# Shaping a minibinder for ribose 5-phosphate isomerase B

The target was bacterial ribose 5-phosphate isomerase B: MKAIIGSDHAGISGRKEAVRVFLERGWEVHEKGPEGDSEKADYPDIAHLIAQSVTSGESRFGVLVCGTGQGMAMTANRYRGARAAVITDSFTAEMSRAHNDANIACFGERVIGASAVADLLGTFLDTPFEEGRHLKRVDKIDKVTGEA

The starting design was a minibinder of 94 residues: MTALEQYEAALAAVEEAGYDLEALMDFEGDDGPYSEDDVDEDDAKLSEEHVLRIFEATVRKIIKAARNGSPAQHIKYRLKMLRYYYRLYQKKQQ

A model of the two together, with the target as the first chain:
């Protein structure tokens, strides 16, 4: 299973934590974002890459880490089929999967700290989508985006 | 472990963590999600295997959340989910 993980400069530590979580679980990992001060990375450019990989089916899950996670989530959610969720605690990690079938986890390193990314991503990955009553609601998400 | 043993382990973890389990399991008058006595029509279509998978994940999440001191309202919500999917699993075995 493939995962694609990206960050801007504000999320490098959280990105590395997310990479470790996937590698420990036996996933193939593709990493996007700056490695140091000499590289420029605007959060929308990174979010486009992750969203394209997830919505094309190349990657099963995406992760985006920046200062707050908000702009990356907004950018990713412009793509039909992307369901990016900003995760701030175990409840949002769990419910974004269980109820909303999120396929992109967004973290704000300045909001939760880099070390929390690993634990919350684990919760996100360990939570199955419930389907059932939630399936028809999730199907409505794309009815208005770009095609409505 | 059996589904019953897992159910009981989740409840024990909540109580061991210091929550008022009896108060949290009092769903009387609660008409929010997962409080219904009847199974949702769409949930009823789920396979037994999928229902068990949801139930077991809910057990693990309750134990972890309780040990990490999650807000009581989040524990209560998860306990409602636990009871609901346990009942659904039992119905699929009949």
């Amino acid at each position: 299973m493939k995962a694609i993980i990206g960050s801007d400069h504000a999320g490098i530590s959280g990105r590395k934590e997310a990479v470790r979580v996937f590698l420990e679980r036996g996933w193939e990992v593709h990493e996007k974002g700056p490695e140091g001060d000499s590289e420029k990375a605007d959060y929308p450019d990174i979010a486009h890459l992750i969203a394209q990989s997830v919505t094309s089916g190349e990657s099963r899950f995406g992760v985006l880490v920046c200062g707050t996670g908000q702009g990356m989530a907004m950018t990713a959610n412009r793509y039909r089929g992307a369901r990016a969720a900003v995760i701030t605690d175990s409840f949002t990690a769990e419910m974004s999967r269980a109820h909303n079938d999120a396929n992109i986890a967004c973290f704000g390193e300045r909001v939760i700290g880099a070390s929390a990314v690993a634990d919350l991503l684990g919760t996100f990955l360990d939570t199955p989508f419930e389907e059932g009553r939630h399936l028809k609601r999730v199907d409505k998400i794309d009815k208005v985006t770009g095609e409505a | 472990m059996t589904a019953l043993e897992q159910y009981e382990a989740a409840l024990a973890a909540v109580e061991e963590a210091g929550y008022d389990l009896e108060a949290l399991m009092d769903f009387e008058g609660d008409d929010g999600p997962y409080s219904e006595d009847d199974v949702d029509e769409d949930d009823a279509k789920l396979s037994e295997e999928h229902v068990l998978r949801i139930f077991e994940a809910t057990v693990r999440k309750i134990i972890k959340a309780a040990r990490n001191g999650s807000p009581a309202q989040h524990i209560k919500y998860r306990l409602k989910m636990l009871r609901y999917y346990y009942r659904l699993y039992q119905k699929k075995q009949q």

The site on the target combined a helical face, carrying Phe91, Glu94, Met95 and His99, with a loop running from Thr127 to Arg133 and the helices on either side of it. The binder met this surface with its third, fourth and fifth helices and an acidic loop.

All structures and binding effects described here were computed, not measured. Each round tested a mutation on the template, meaning the best design up to that point.

## Around the target's Glu130

Round one changed the binder's histidine 50 to serine, which sharply decreased its predicted affinity for the target. From the fourth helix, His50 had hydrogen-bonded to the backbone of the target's Phe129 and Glu130. Serine made no lasting contact, probably because it was too short to reach.

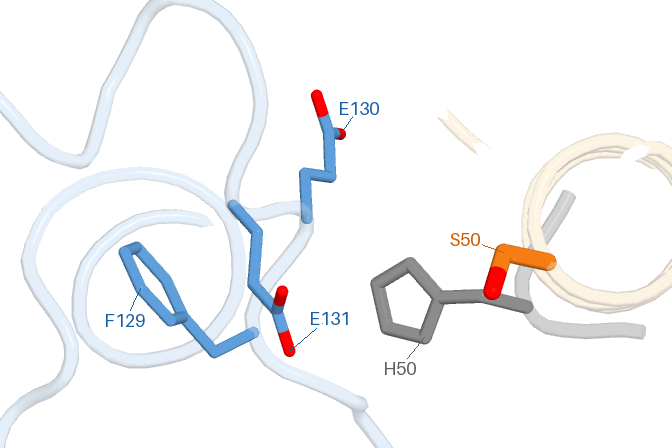
Histidine 50 to serine beside the target's Phe129, Glu130 and Glu131, with the old side chain in gray, the new one in orange and target residues in blue. Only one of the repeated predictions is pictured each time, with dashes for its possible hydrogen bonds; only those that persist from model to model count as bonds in the text.

In round two, the model estimated that changing tyrosine 34 to glutamate greatly diminished binding. This tyrosine in the binder's acidic loop had hydrogen-bonded to the target's His99, Glu130 and His134 while resting against His99 and Arg133. Glutamate offered only a salt bridge to Arg133, which lost its hydrogen bond from the binder's Tyr84. A charge pair apparently could not replace the ring and its hydroxyl.

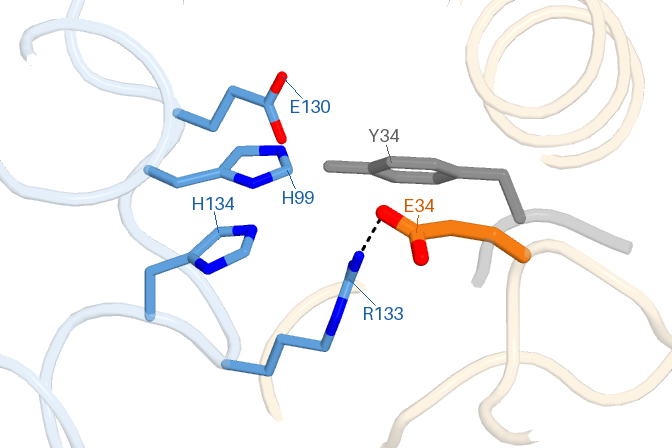
Tyrosine 34 to glutamate, with the target's His99, Glu130, Arg133 and His134.

When round three changed histidine 50 to arginine, predicted affinity fell steeply. Arginine kept the backbone bond to the target's Phe129 and formed a salt bridge with Glu131, but missed the backbone of Glu130. Serine had lost that bond too, suggesting that histidine's precise fit mattered more than reach or charge.

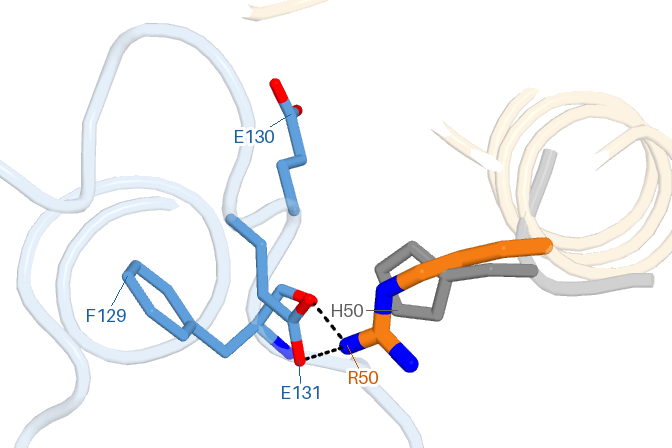
Histidine 50 to arginine, with the target's Phe129, Glu130 and Glu131.

## The binder's first helix

With glutamate 8 changed to leucine in round four, affinity was expected to stay about the same. Neither side chain made steady contact with the target, and the starting design remained the template.

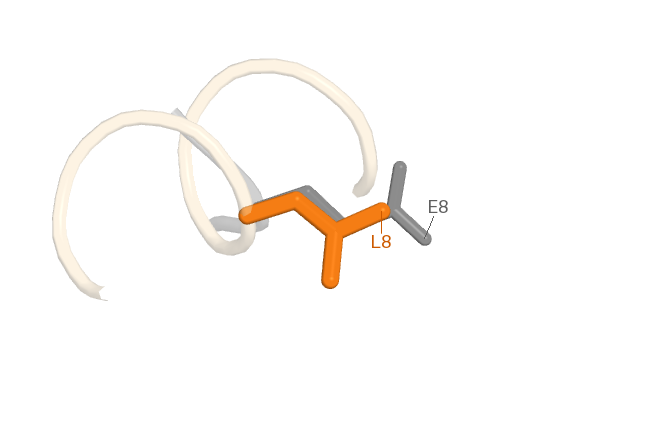
Glutamate 8 to leucine, with no target residue near enough to show.

## Around the target's Arg133

Round five took tyrosine 84 to phenylalanine, and modelled binding was worse than the template's. Removing the hydroxyl from this fifth-helix residue erased its hydrogen bond to the target's Arg133, leaving only a glancing contact. A new salt bridge from the binder's Asp38 to that arginine evidently did not compensate.

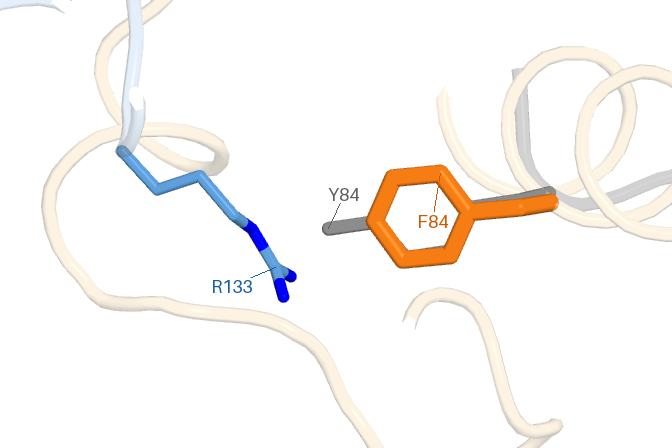
Tyrosine 84 to phenylalanine, beside the target's Arg133.

In round six, changing tyrosine 84 to isoleucine greatly decreased the binder's predicted affinity. The bond to the target's Arg133 vanished again, and the binder's Tyr34 also lost its hold on the target's His99 and Glu130, although binder Tyr77 gained a hydrogen bond to His99. The larger penalty suggested that a ring at position 84 helped to position Tyr34.

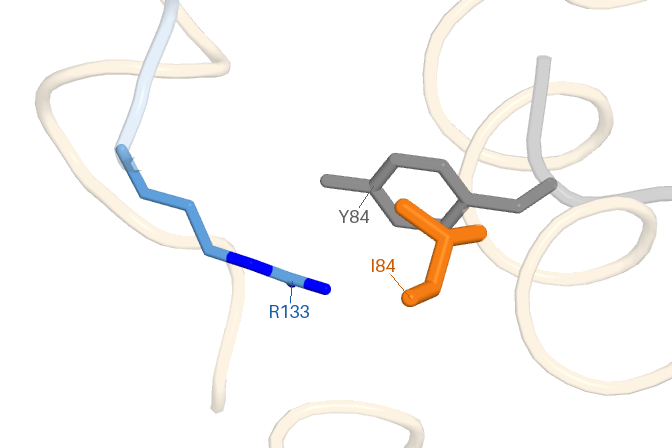
Tyrosine 84 to isoleucine, beside the target's Arg133.

When round seven changed proline 33 to glutamate, computed affinity rose. The loop proline had only grazed the target's Arg133, whereas glutamate formed salt bridges with Arg133 and Arg137. The binder's Asp38 and Asp40 also paired with Arg133, so extra negative charge seemed to suit this basic patch. Glu33 joined the template.

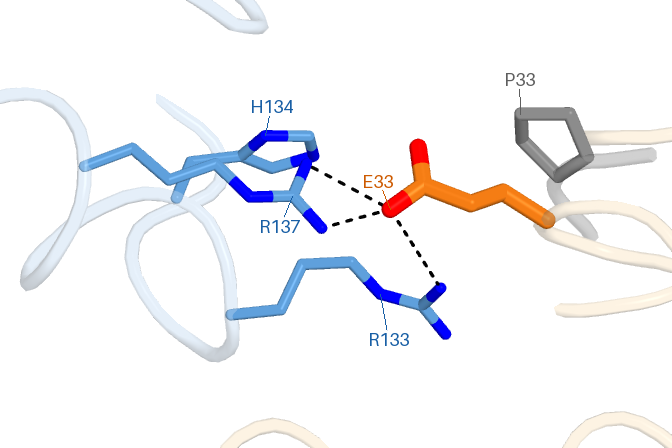
Proline 33 to glutamate, with the target's Arg133, His134 and Arg137.

## The target's helical face

For round eight, the model estimated that changing methionine 81 to arginine boosted binding. Methionine, on the binder's fifth helix, had lain against the target's Met95. Arginine's long side chain preserved that contact while its charged tip formed salt bridges with the target's Glu94 and Glu130. Nearby, the binder's Arg78 gained a hydrogen bond to the backbone of the target's Ser90. Arg81 was carried forward alongside Glu33.

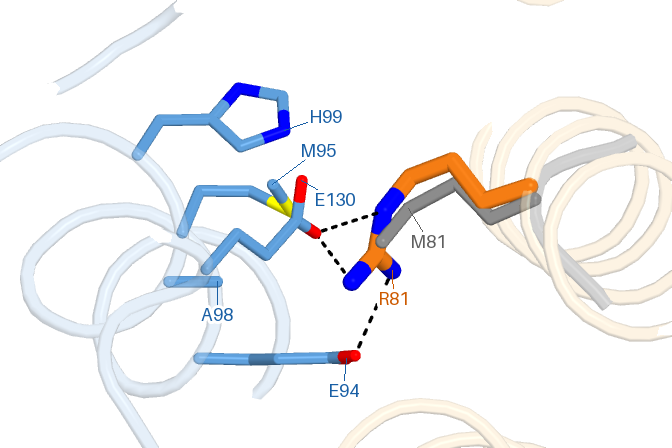
Methionine 81 to arginine, with the target's Glu94, Met95, Ala98, His99 and Glu130.

After round nine's change of tyrosine 77 to phenylalanine, affinity was expected to stay roughly level. Either ring nestled against the target's Phe91, Met95 and His99, so this hydroxyl looked dispensable, unlike the one on the binder's Tyr84. The template kept its tyrosine.

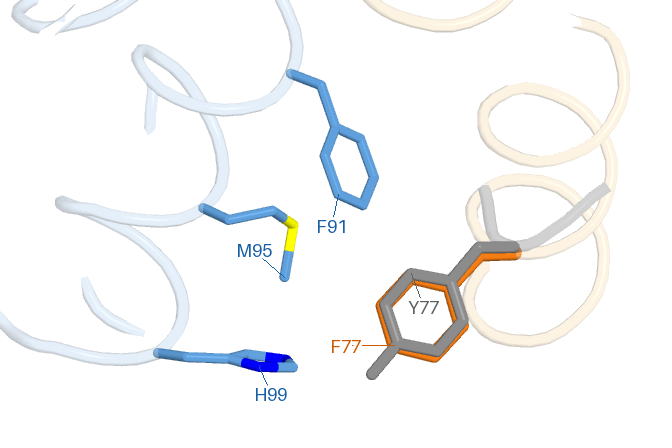
Tyrosine 77 to phenylalanine, with the target's Phe91, Met95 and His99.

Round ten turned arginine 81 to threonine, and predicted binding was weaker than the template's. The short side chain only brushed the target's Glu130, giving up the salt bridges and the contact with Met95. The binder's Arg78 also let go of the target's Ser90. Together with round eight, this suggested that the position benefited from positive charge on a long side chain.

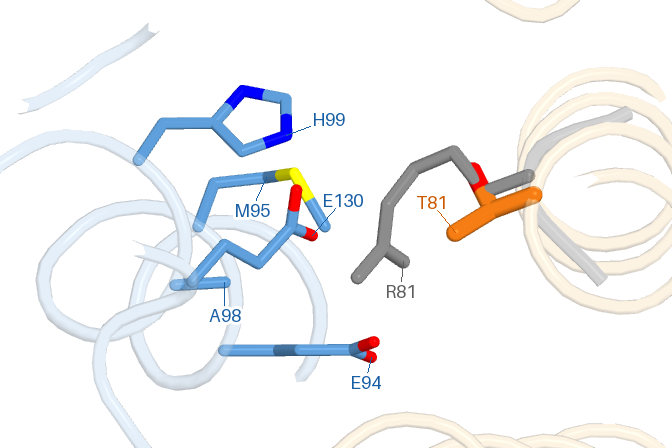
Arginine 81 to threonine, with the target's Glu94, Met95, Ala98, His99 and Glu130.

## Along the target from Thr123 to His134

In round eleven, changing arginine 60 to glycine did not appreciably alter the binder's predicted affinity. This fourth-helix arginine had only skimmed the target's Asp126, so there was probably little to lose when glycine made no steady contact. The mutation was not kept.

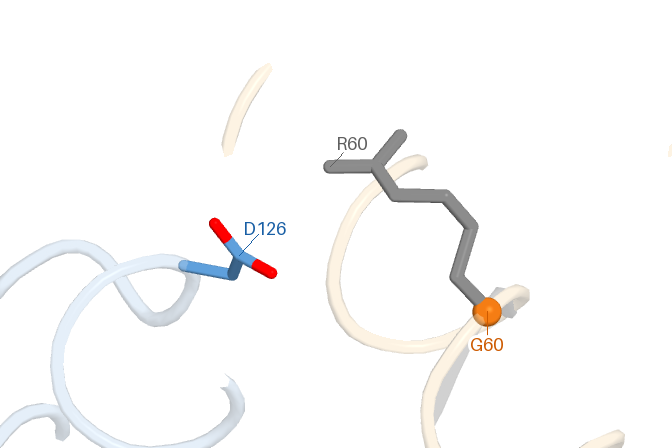
Arginine 60 to glycine, near the target's Asp126.

The model estimated that round twelve's mutation, aspartate 40 to asparagine, left binding essentially unchanged. The neutral amide still lay against the target's Arg133 but could not form the salt bridge. With the binder's Glu33, Asp38 and Asp43 also around that arginine, this loop charge may have been redundant. The template retained Asp40.

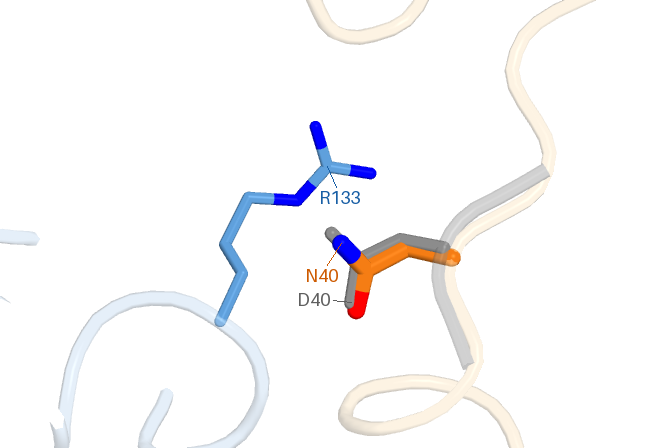
Aspartate 40 to asparagine, beside the target's Arg133.

When round thirteen switched arginine 53 to glutamate on the fourth helix, computed affinity held about steady. Both side chains leaned on the target's Pro128, a nonpolar contact that seemed indifferent to the charge at the tip. The template stayed as it was.

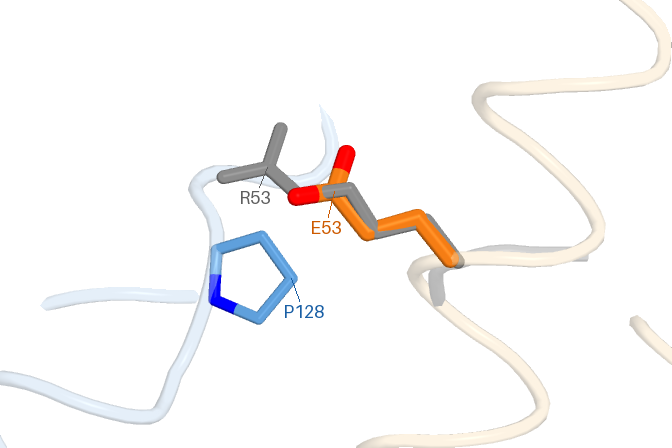
Arginine 53 to glutamate, beside the target's Pro128.

With aspartate 43 changed to tyrosine in round fourteen, affinity was expected to decrease. From the third helix, aspartate had held the target's Arg133 through a salt bridge and a hydrogen bond to its backbone. Tyrosine bonded to the target's Glu130 and His134 instead, while the binder's Leu46 lost contact with the target loop and Tyr84 lost its bond to Arg133. The bulky ring may have displaced its neighbors as well as removing a well-placed charge.

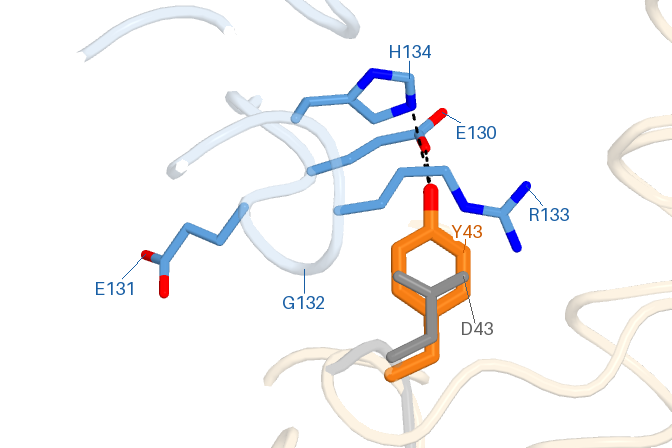
Aspartate 43 to tyrosine, with the target's Glu130 through His134.

Round fifteen changed lysine 61 to asparagine, and modelled binding was better than the template's. This fourth-helix lysine had stretched across the target's Glu94, Thr123 and Asp126, bonding to the backbone of Asp126. Asparagine stayed against Glu94 and hydrogen-bonded to it and to Thr127, perhaps because a compact amide fitted that polar spot more neatly. The binder's Lys64 and Ser70 also gained hydrogen bonds to the target's Thr123 and Ser90, respectively. Asn61 entered the template.

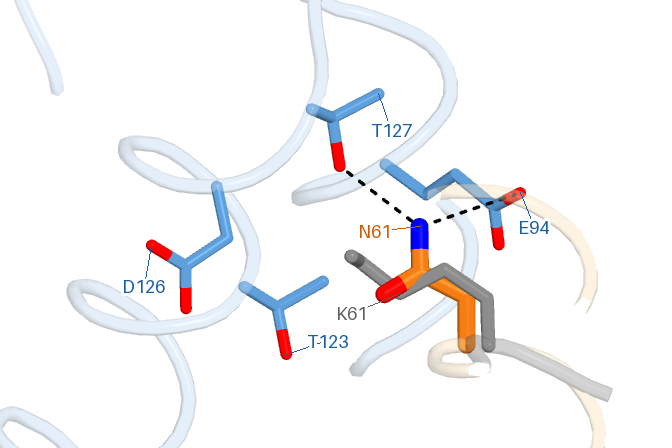
Lysine 61 to asparagine, with the target's Glu94, Thr123, Asp126 and Thr127.

## The whole interface

The best design combined proline 33 to glutamate, methionine 81 to arginine and lysine 61 to asparagine. It was predicted to bind far better than the starting design, and its interface was modelled with confidence.

Its sequence was: MTALEQYEAALAAVEEAGYDLEALMDFEGDDGEYSEDDVDEDDAKLSEEHVLRIFEATVRNIIKAARNGSPAQHIKYRLKRLRYYYRLYQKKQQ

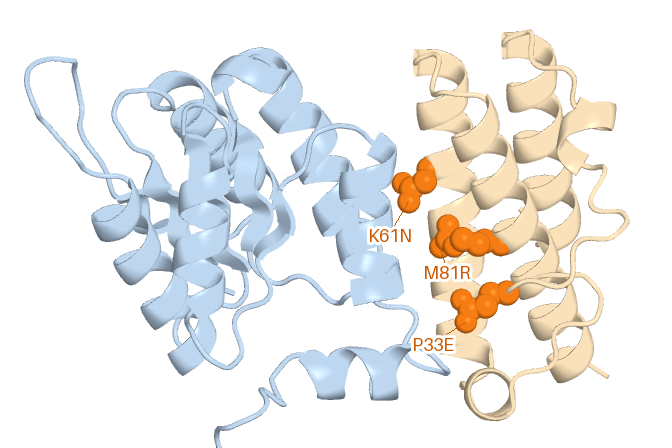
The final complex, with the target in pale blue, the binder in pale orange and the side chains that differ from the start as orange spheres.

The predictions favored a binder that matched the target's oppositely charged patches. Acids at binder positions 33 and 43 suited the basic patch around the target's Arg133, while a long, positive side chain at 81 reached the target's Glu94 and Glu130 and still covered Met95.

They also favored precise hydrogen bonding, from histidine at binder position 50, tyrosines at 34 and 84, and asparagine at 61. Either aromatic ring tested served at 77, and positions 8, 40, 53 and 60 tolerated the substitutions tried. The changes to avoid were those that shortened the binder's Arg81, stripped the hydroxyl from Tyr84, or broke the hydrogen bonds of Tyr34, Asp43 or His50, even when the replacement made new contacts of its own.